The target is an AAA-ATPase-like domain-containing protein from Bacillota, and the binder is a nanobody of 122 residues.

Target sequence: MKTEYASYINTYPTIFLSFADAKESKRRIVKSIKEQLLNVYDEYACVLEKLSMFEKPKFDLILRGLSDLEDENLEPVDHAISFLMKKCHQYYKKRVMLFIDE

Starting nanobody sequence: QVQLAESGGGLVQAGGSLRLSCAASGRLSDFKIMGWFRQAPGKERDFVAGILIKIDSTYYADSVKGRFTITRDNYKNTLYLQMDSLKPEDTAVYYCKGIRRDPGGRGFSVVWGQGTLVTVSS

In silico complex, binder last:
Amino acid sequence: MKTEYASYINTYPTIFLSFADAKESKRRIVKSIKEQLLNVYDEYACVLEKLSMFEKPKFDLILRGLSDLEDENLEPVDHAISFLMKKCHQYYKKRVMLFIDE
Amino acid sequence: QVQLAESGGGLVQAGGSLRLSCAASGRLSDFKIMGWFRQAPGKERDFVAGILIKIDSTYYADSVKGRFTITRDNYKNTLYLQMDSLKPEDTAVYYCKGIRRDPGGRGFSVVWGQGTLVTVSS
Repeated sequence: MKTEYASYINTYPTIFLSFADAKESKRRIVKSIKEQLLNVYDEYACVLEKLSMFEKPKFDLILRGLSDLEDENLEPVDHAISFLMKKCHQYYKKRVMLFIDE
Repeated sequence: QVQLAESGGGLVQAGGSLRLSCAASGRLSDFKIMGWFRQAPGKERDFVAGILIKIDSTYYADSVKGRFTITRDNYKNTLYLQMDSLKPEDTAVYYCKGIRRDPGGRGFSVVWGQGTLVTVSS
């Protein structure tokens, strides 16, 4: 087993996503991930308060994409994850852990 | 459980202004994201404007940027859409949407209003 899950959560900024409903259609799976990312963005709102003029347009597009819950396009999901990981790294000066459950 | 009710739609001349209201039956601070969408006849529902409630960050569709302004009033638990410099292309049914955390769950609940019709005549 690689590393103790609980230890990393307490040490690093952490993004947690769940595919627990992986038996669903692609649309429902993508919708679930978008909902989880909106929750994660709310949890890390402090990291997102100050955006440069270069970051704001991308942030706006990400929020639009995540809010379109019925769109199966995964591009907003990928952008949302990488954008938040970059902002968290800049804010906390630590590596960001991404955990995916089932 | 929580309900959203839009009002303020109507008929207006091109170049005119309208303000839409979206009254929530609960507190706005319980929402994570709120926004406005519109559906023109024969078209899919399109995004207009949104707000990330916690940090008051607003974002807009390119077609309305500079003309529309989303705001909120926490005392009245009401979201607003100020629509200026209206064009015939803005004719649509406008819907308020809110995304809030499920009580006791991990996901969010999506709440839609019933819609309010805006008609912009040339």

Numbering runs sequentially along each chain. Every structure and every outcome below is computed; no binding has been measured, so "better" and "worse" describe predictions.

The site on the target is almost entirely helical, running from Glu35 to Ser67, with Leu69 in an adjoining loop. It mixes greasy residues (Leu38, Ala45, Leu48, Phe59, Leu63) with acidic ones (Glu35, Asp42, Glu49, Asp60) and a few basic ones (Lys56, Arg64).

In the starting model, all three of the binder's CDR loops take part. In CDR1, Lys32 forms a salt bridge with the target's Asp42, and Ile33 rests on its Leu38. In CDR2, Lys54 and Ile55 cover the target's Ala45, Ile55 also reaches Leu48 and Glu49, Thr58 hydrogen-bonds through its backbone to Lys56, and Tyr59 lies over Asp60, Leu63 and Arg64. In CDR3, Phe108 sits against the target's Glu35, Leu38 and Asn39, Ile99 touches Leu38, Arg101 hydrogen-bonds to Asn39, and Lys97 to the backbone of Ser67. The framework residue Phe47 adds a contact with Arg64.

Each trial changes one or two binder residues in the template, the best design so far. A variant becomes the new template only if it is predicted to be better.

## Trial 1: Lys32 and Phe108

With leucine in place of Lys32 and glutamate in place of Phe108, the predicted affinity of the binder for the target falls sharply, and the template is unchanged. Lys32 pairs with the target's Asp42, while Phe108 covers Glu35, Leu38 and Asn39. The variant has no reliably modelled placement, so its new contacts cannot be read. A likely reason is charge: one replacement removes a positive partner of Asp42, and the other sets a negative group near Glu35. The two effects cannot be separated here.

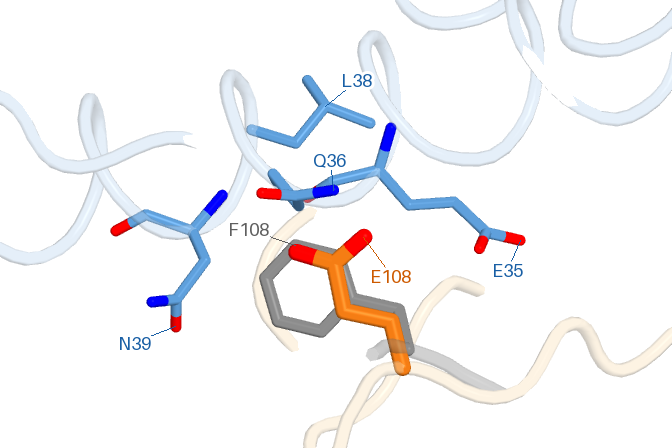
Glutamate (orange) in place of Phe108 (gray), with the target's Glu35, Gln36, Leu38 and Asn39 in blue; the variant is laid onto the earlier design's pose. Each close-up shows one of several predicted models, with close polar atoms joined by dashes; some don't hold up in repeat predictions, and the text doesn't count them.

## Trial 2: Lys54 and Tyr59

Judged against the template, the variant with glutamine in place of both Lys54 and Tyr59 has a looser predicted hold on the target, and the template stays. Lys54 rests on the target's Ala45, and Tyr59 spreads over Asp60, Leu63 and Arg64. In the variant, Gln54 has no lasting contact, and Gln59 meets a different stretch, touching Ser52 and hydrogen-bonding to the backbone of Leu51 and Met53. The binder as a whole is modelled in a different pose. Loss of the aromatic ring may contribute, but the pair is not resolved.

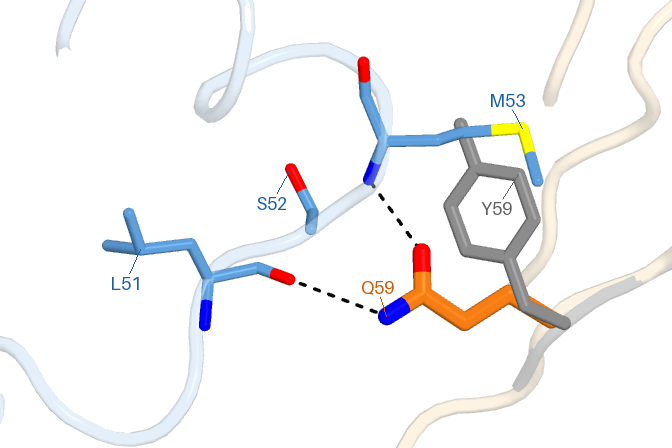
Glutamine in place of Tyr59, with the target's Leu51, Ser52 and Met53 drawn and the old binder laid onto the new pose.

## Trial 3: Thr58

The interface score for proline in place of Thr58 is likely better than that of the template, and this variant becomes the new template. Residue 58 keeps its backbone hydrogen bond to the target's Lys56, so the direct contact is the same before and after. The differences lie elsewhere: the binder's Ile33 now also touches the target's Ser67, and Ile55 reaches Phe59. The added greasy contact between Ile55 and Phe59 is a plausible source of the gain.

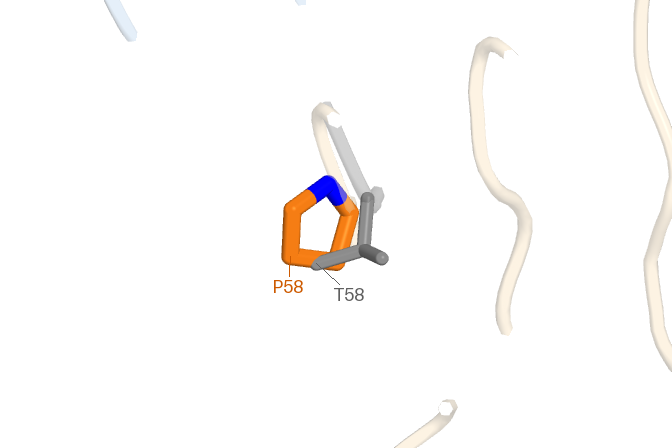
Proline in place of Thr58, with no target residue close enough to be drawn.

## Trial 4: Ser57 and Pro58

With threonine in place of both Ser57 and Pro58, the predicted affinity falls, and the template is kept. Ser57 only grazes the target's Lys56 and Phe59; Thr57 makes fuller contact with Phe59. Against that, Thr58 no longer hydrogen-bonds to Lys56 and merely brushes Lys56 and Asp60, and Ile55 loses its contact with Phe59. The lost contacts probably outweigh the one gained, though the model does not show which replacement is responsible.

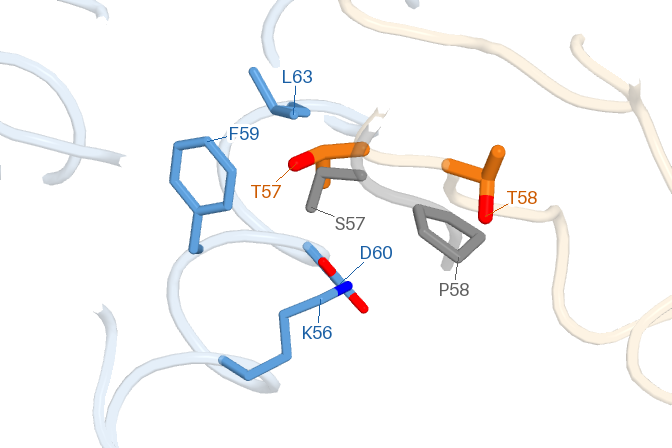
Threonine in place of Ser57 and of Pro58, with the target's Lys56, Phe59, Asp60 and Leu63 drawn.

## Trial 5: Lys54 and Ser57

Judged against the template, the variant with glutamate in place of Lys54 and isoleucine in place of Ser57 has a far looser predicted hold on the target; the template stands. In the template, Lys54 lies against the target's Asp42 and Ala45 and hydrogen-bonds to the backbone of Asp42, while Ser57 is at the edge of Lys56 and Phe59. The variant's placement is too uncertain for its contacts to be read. Glutamate would put a negative charge where a positive one faces Asp42, which may explain much of the drop, but isoleucine's share is unknown.

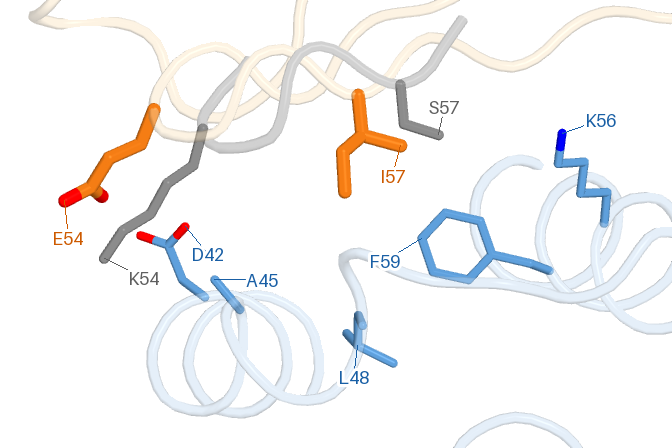
Glutamate in place of Lys54 and isoleucine in place of Ser57, with the target's Asp42, Ala45, Leu48, Lys56 and Phe59 drawn.

## Trial 6: Leu52

The interface score for arginine in place of Leu52 is likely much worse than that of the template, which therefore remains. Leu52, in CDR2, rests on the target's Leu63, one nonpolar side chain against another. With arginine there, the model finds no dependable placement for the binder. The probable reason is that a bulky, charged side chain is a poor substitute for leucine at a greasy contact.

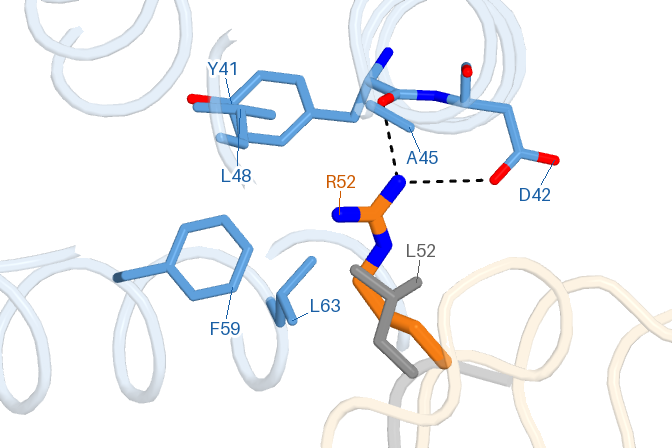
Arginine in place of Leu52, with the target's Tyr41, Asp42, Ala45, Leu48, Phe59 and Leu63 drawn.

## Trial 7: Leu28 and Asp102

With isoleucine in place of Leu28 and asparagine in place of Asp102, the predicted affinity rises, and both replacements are carried into the new template. Neither residue has a lasting contact with the target, before or after. The one listed change is a loss: Lys54 no longer hydrogen-bonds to the backbone of the target's Asp42. The first replacement exchanges similar greasy side chains, and the second removes a negative charge, but the contacts do not explain the gain or say which replacement brings it.

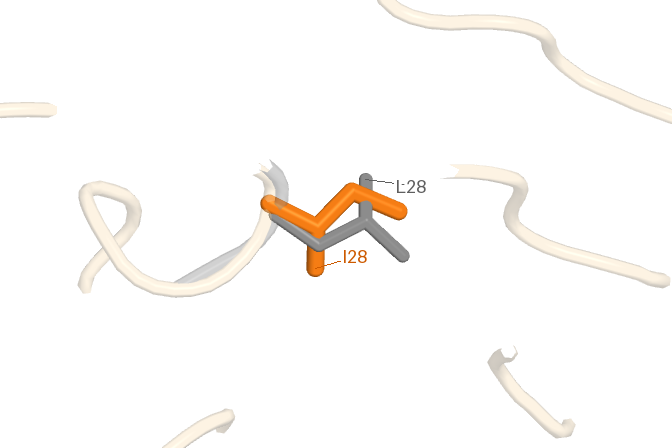
Isoleucine in place of Leu28, with no target residue close enough to be drawn.

## Trial 8: Leu52

Judged against the template, the variant with methionine in place of Leu52 has a firmer predicted hold on the target, and it becomes the new template. Leu52 touches only the target's Leu63; Met52 keeps that contact and adds Tyr41. Methionine is also nonpolar, but longer and more flexible, so the extra reach is a reasonable explanation for the improvement.

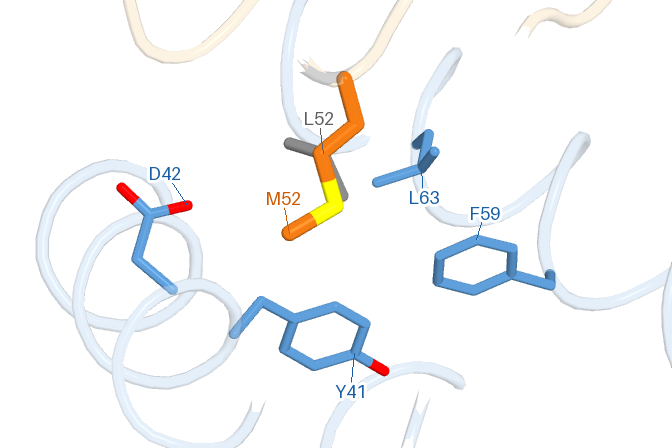
Methionine in place of Leu52, with the target's Tyr41, Asp42, Phe59 and Leu63 drawn.

## Trial 9: Phe108

The interface score for aspartate in place of Phe108 is likely much worse than that of the template, and the template is retained. Phe108 lies against the target's Glu35, Leu38 and Asn39 and has a backbone hydrogen bond to Glu35. Asp108 only skims Glu35. Nearby, Lys32 loses its salt bridge with Asp42, and Ile33 and Ile99 lose Ser67, despite small gains by Lys32, Met52 and Lys54. A small, negatively charged side chain beside Glu35 probably cannot replace the broad aromatic contact. The result makes glutamate at this position a likely contributor to the fall in trial 1.

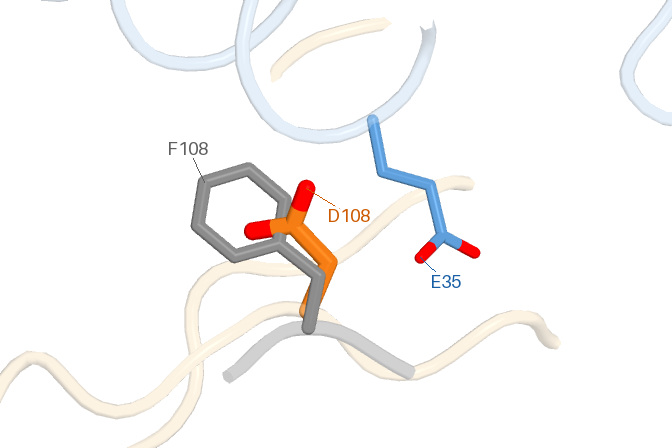
Aspartate in place of Phe108, with the target's Glu35 drawn and the old binder laid onto the new pose.

## Trial 10: Tyr59

With asparagine in place of Tyr59, the predicted affinity falls sharply, and the template is unchanged. Tyr59 covers the target's Asp60, Leu63 and Arg64; Asn59 holds on to Asp60 alone. Lys54 gains a salt bridge with Asp42 and Met52 a contact with the same residue, but Lys32 loses its hydrogen bond to Asn39, Ile33 loses Ser67, and Ile55 loses Glu49. The smaller side chain, without an aromatic ring, likely leaves too much of the surface uncovered.

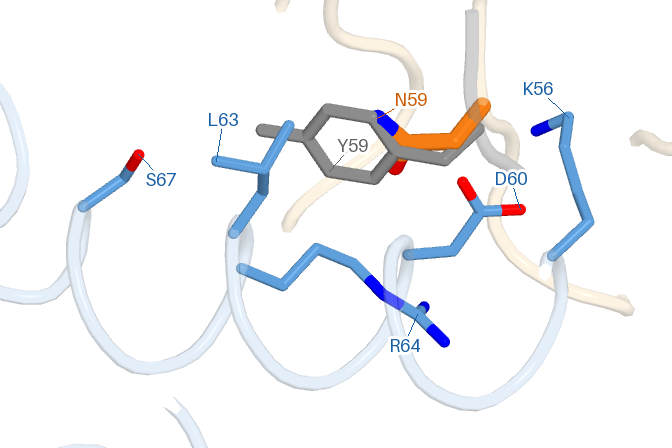
Asparagine in place of Tyr59, with the target's Lys56, Asp60, Leu63, Arg64 and Ser67 drawn.

## Trial 11: Gly107

Judged against the template, the variant with arginine in place of Gly107 has a predicted hold on the target that is neither firmer nor looser, so the template stays. Gly107, in CDR3, just grazes the target's Glu35. Arg107 forms a salt bridge with the target's Glu24 but also comes near Arg28, which carries the same charge. The binder's Arg101 meanwhile loses its hydrogen bond to Asn39. Gains and losses of this kind may simply cancel.

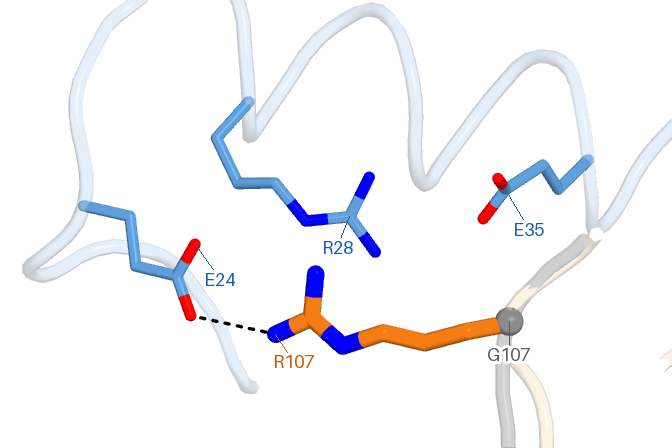
Arginine in place of Gly107, with the target's Glu24, Arg28 and Glu35 drawn.

## Trial 12: Lys32 and Asp56

The interface score for glutamine in place of Lys32 with serine in place of Asp56 is likely equal to that of the template, which is kept. Lys32 has a salt bridge with the target's Asp42 and a hydrogen bond to Asn39. Gln32 exchanges these for hydrogen bonds to Asp42 and to the backbone of Leu38. Arg101 picks up a salt bridge with Asp42, while Ile33 loses Leu38. Residue 56 has no lasting contact either way. Glutamine is uncharged but still polar, which may let it stand in for lysine beside Asp42.

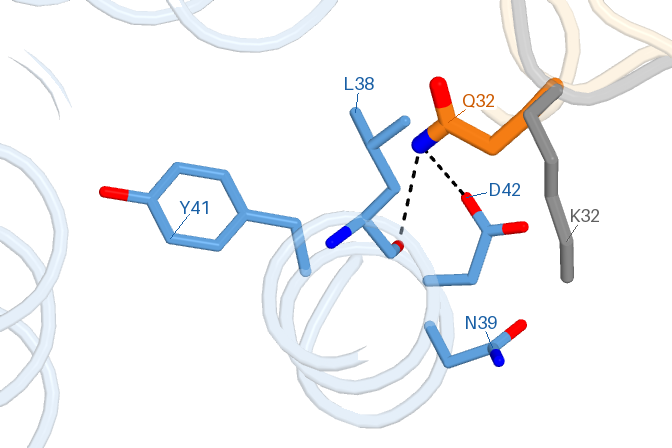
Glutamine in place of Lys32, with the target's Leu38, Asn39, Tyr41 and Asp42 drawn.

## Trial 13: Met52

With histidine in place of Met52, the predicted affinity falls, and the template remains. Met52 touches the target's Tyr41 and Leu63. His52 keeps Leu63 and gains a hydrogen bond to Asp42, but gives up Tyr41, and Ile55 loses Phe59. The new polar contact apparently does not repay the lost greasy ones.

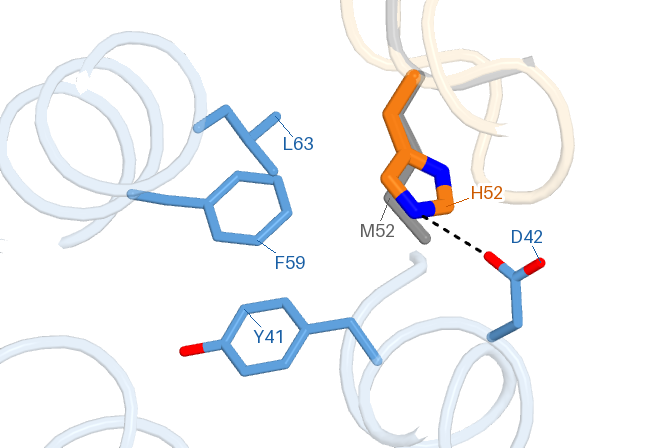
Histidine in place of Met52, with the target's Tyr41, Asp42, Phe59 and Leu63 drawn.

## Trial 14: Gly107

Judged against the template, the variant with valine in place of Gly107 has a predicted hold that is neither firmer nor looser, and the template stays. The slight touch on the target's Glu35 disappears. So do two neighboring hydrogen bonds, from Arg101 to Asn39 and from the backbone of Phe108 to Glu35. The contacts alone would suggest a loss, and they do not explain why none is predicted.

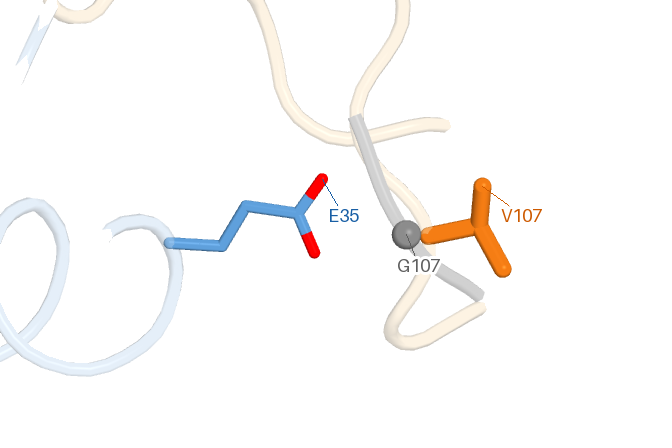
Valine in place of Gly107, with the target's Glu35 drawn.

## Trial 15: Lys54 and Tyr59

The interface score for threonine in place of both Lys54 and Tyr59 is likely much worse than that of the template, which is unchanged. Thr54 hydrogen-bonds to the target's Asp42 but leaves Ala45. Thr59 hydrogen-bonds to Asp60 and still touches Arg64, yet loses Leu63. Lys32, Ile33 and Ile55 each lose a contact as well, the same three as in trial 10. Loss of the tyrosine ring is again a likely contributor, with the share due to Lys54 unresolved.

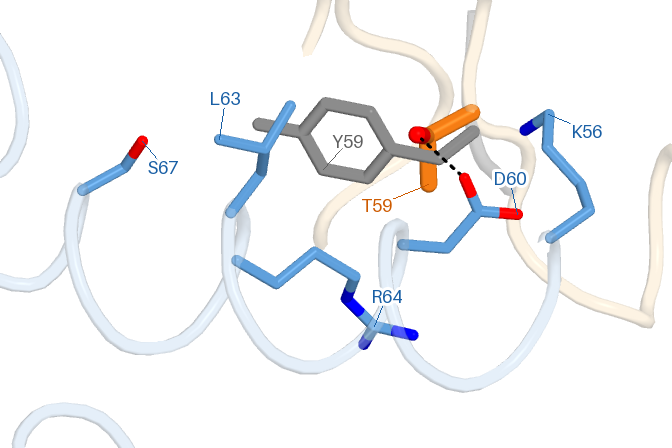
Threonine in place of Tyr59, with the target's Lys56, Asp60, Leu63, Arg64 and Ser67 drawn.

## Trial 16: Val110

With proline in place of Val110, the predicted affinity stays where it was, and so does the template. Val110, late in CDR3, has only a marginal contact with the target's Leu69, and Pro110 has none that lasts. Lys97 also loses its hydrogen bond to the backbone of Ser67. Since Val110 contributes so little contact, a small effect is unsurprising.

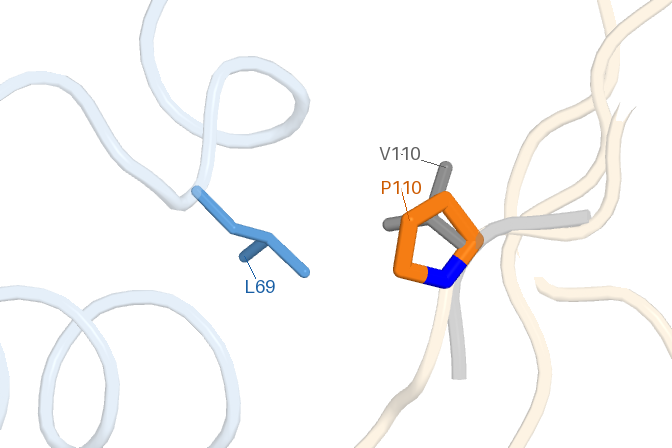
Proline in place of Val110, with the target's Leu69 drawn.

## Trial 17: Lys32

Judged against the template, the variant with proline in place of Lys32 has a predicted hold that is neither firmer nor looser; the template is retained. The salt bridge with the target's Asp42 and the hydrogen bond to Asn39 both vanish, leaving Pro32 at the fringe of Asp42. Elsewhere, Met52 gains Ala45, Lys54 a hydrogen bond to the backbone of Asp42, and Tyr59 one to Ser67, while Ile33 loses Ser67 and Phe108 its backbone hydrogen bond to Glu35. The gains may offset the loss of the lysine's charge.

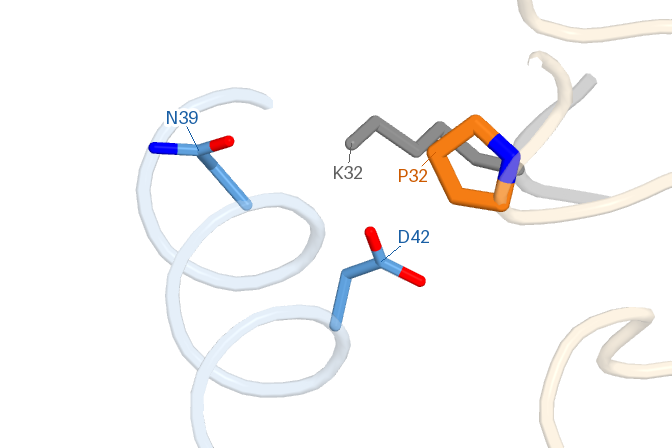
Proline in place of Lys32, with the target's Asn39 and Asp42 drawn.

## Trial 18: Pro58

The interface score for serine in place of Pro58 is likely equal to that of the template, and the template stays. The backbone hydrogen bond to the target's Lys56 is present with either residue, and no other contact is seen to change. That preserved contact fits the level result, and suggests that proline itself is not essential here.

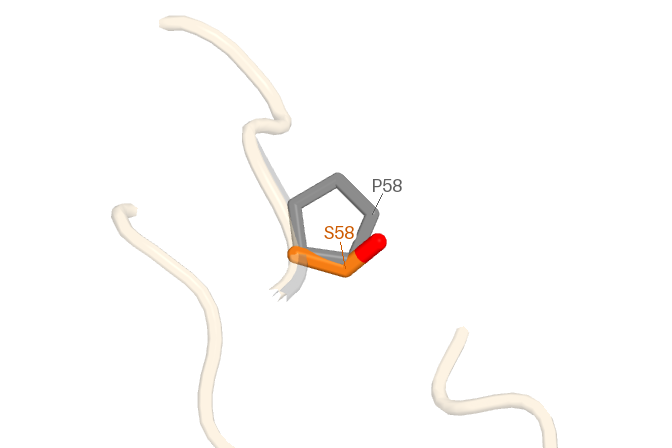
Serine in place of Pro58, with no target residue close enough to be drawn.

## Trial 19: Lys32 and Met52

With tyrosine in place of Lys32 and arginine in place of Met52, the predicted affinity falls sharply, and the template is unchanged. The template's Lys32 contacts the target's Asn39 and Asp42, and its Met52 contacts Tyr41 and Leu63. The variant again lacks a trustworthy placement. Arginine is the likelier culprit, since it also fares badly alone in trial 6, but tyrosine at position 32 is never tried by itself.

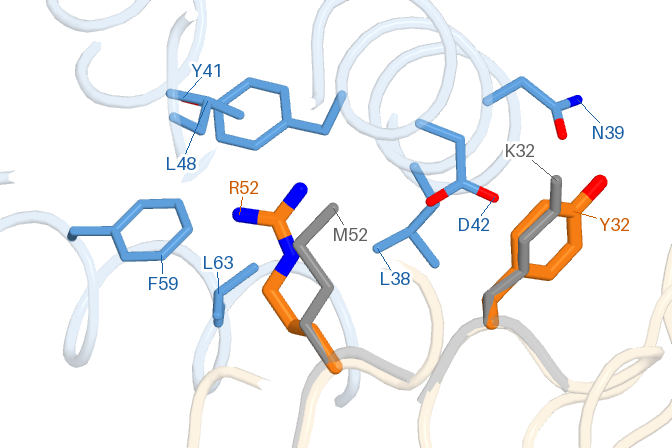
Arginine in place of Met52 and tyrosine in place of Lys32, with the target's Leu38, Asn39, Tyr41, Asp42, Leu48, Phe59 and Leu63 drawn; the variant is laid onto the earlier design's pose.

## The final design

The best design is the template set in trial 8. It differs from the start by isoleucine in place of Leu28, methionine in place of Leu52, proline in place of Thr58 and asparagine in place of Asp102, and its predicted affinity is far better than that of the start.

Final nanobody sequence: QVQLAESGGGLVQAGGSLRLSCAASGRISDFKIMGWFRQAPGKERDFVAGIMIKIDSPYYADSVKGRFTITRDNYKNTLYLQMDSLKPEDTAVYYCKGIRRNPGGRGFSVVWGQGTLVTVSS

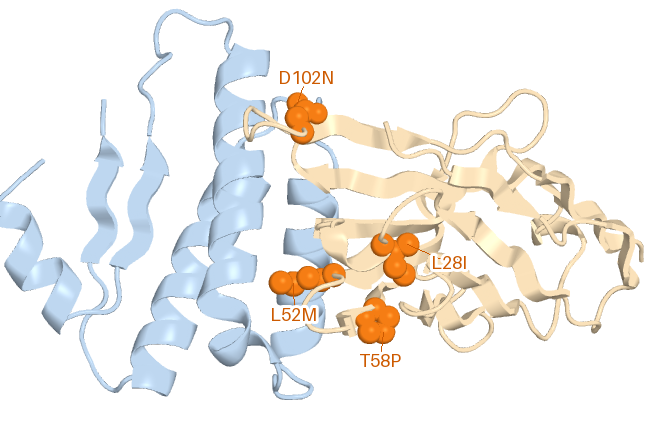
The whole final complex, with the target in pale blue, the binder in pale orange, and the side chains that differ from the start as orange spheres.

## What this target wants from a binder

The predictions favor a nonpolar core framed by polar contacts. At position 52, facing the target's Tyr41 and Leu63, they favor a long, flexible, greasy side chain: methionine over leucine, with histidine worse and arginine much worse. At position 59, over Asp60, Leu63 and Arg64, they favor keeping tyrosine, since asparagine alone costs a great deal and the glutamine and threonine variants, each paired with a change at Lys54, also lose. At position 108, they favor phenylalanine against Glu35, Leu38 and Asn39, and advise against acidic side chains there; other aromatic residues are untested.

At position 58, what seems to matter is the backbone hydrogen bond to Lys56, which proline and serine both keep. Position 32 is more forgiving than its salt bridge suggests, as proline alone, and glutamine alongside a second change, hold level. Lys54 is best left alone beside Asp42, though it is never changed by itself, so its worth remains uncertain. Positions 107 and 110 tolerate the replacements tried without gain. The benefit from positions 28 and 102 belongs to the pair, and its cause is unclear. Ile33, Ile55, Ile99 and Arg101 also line the modelled interface, but none is replaced, so their importance is inferred from contacts alone.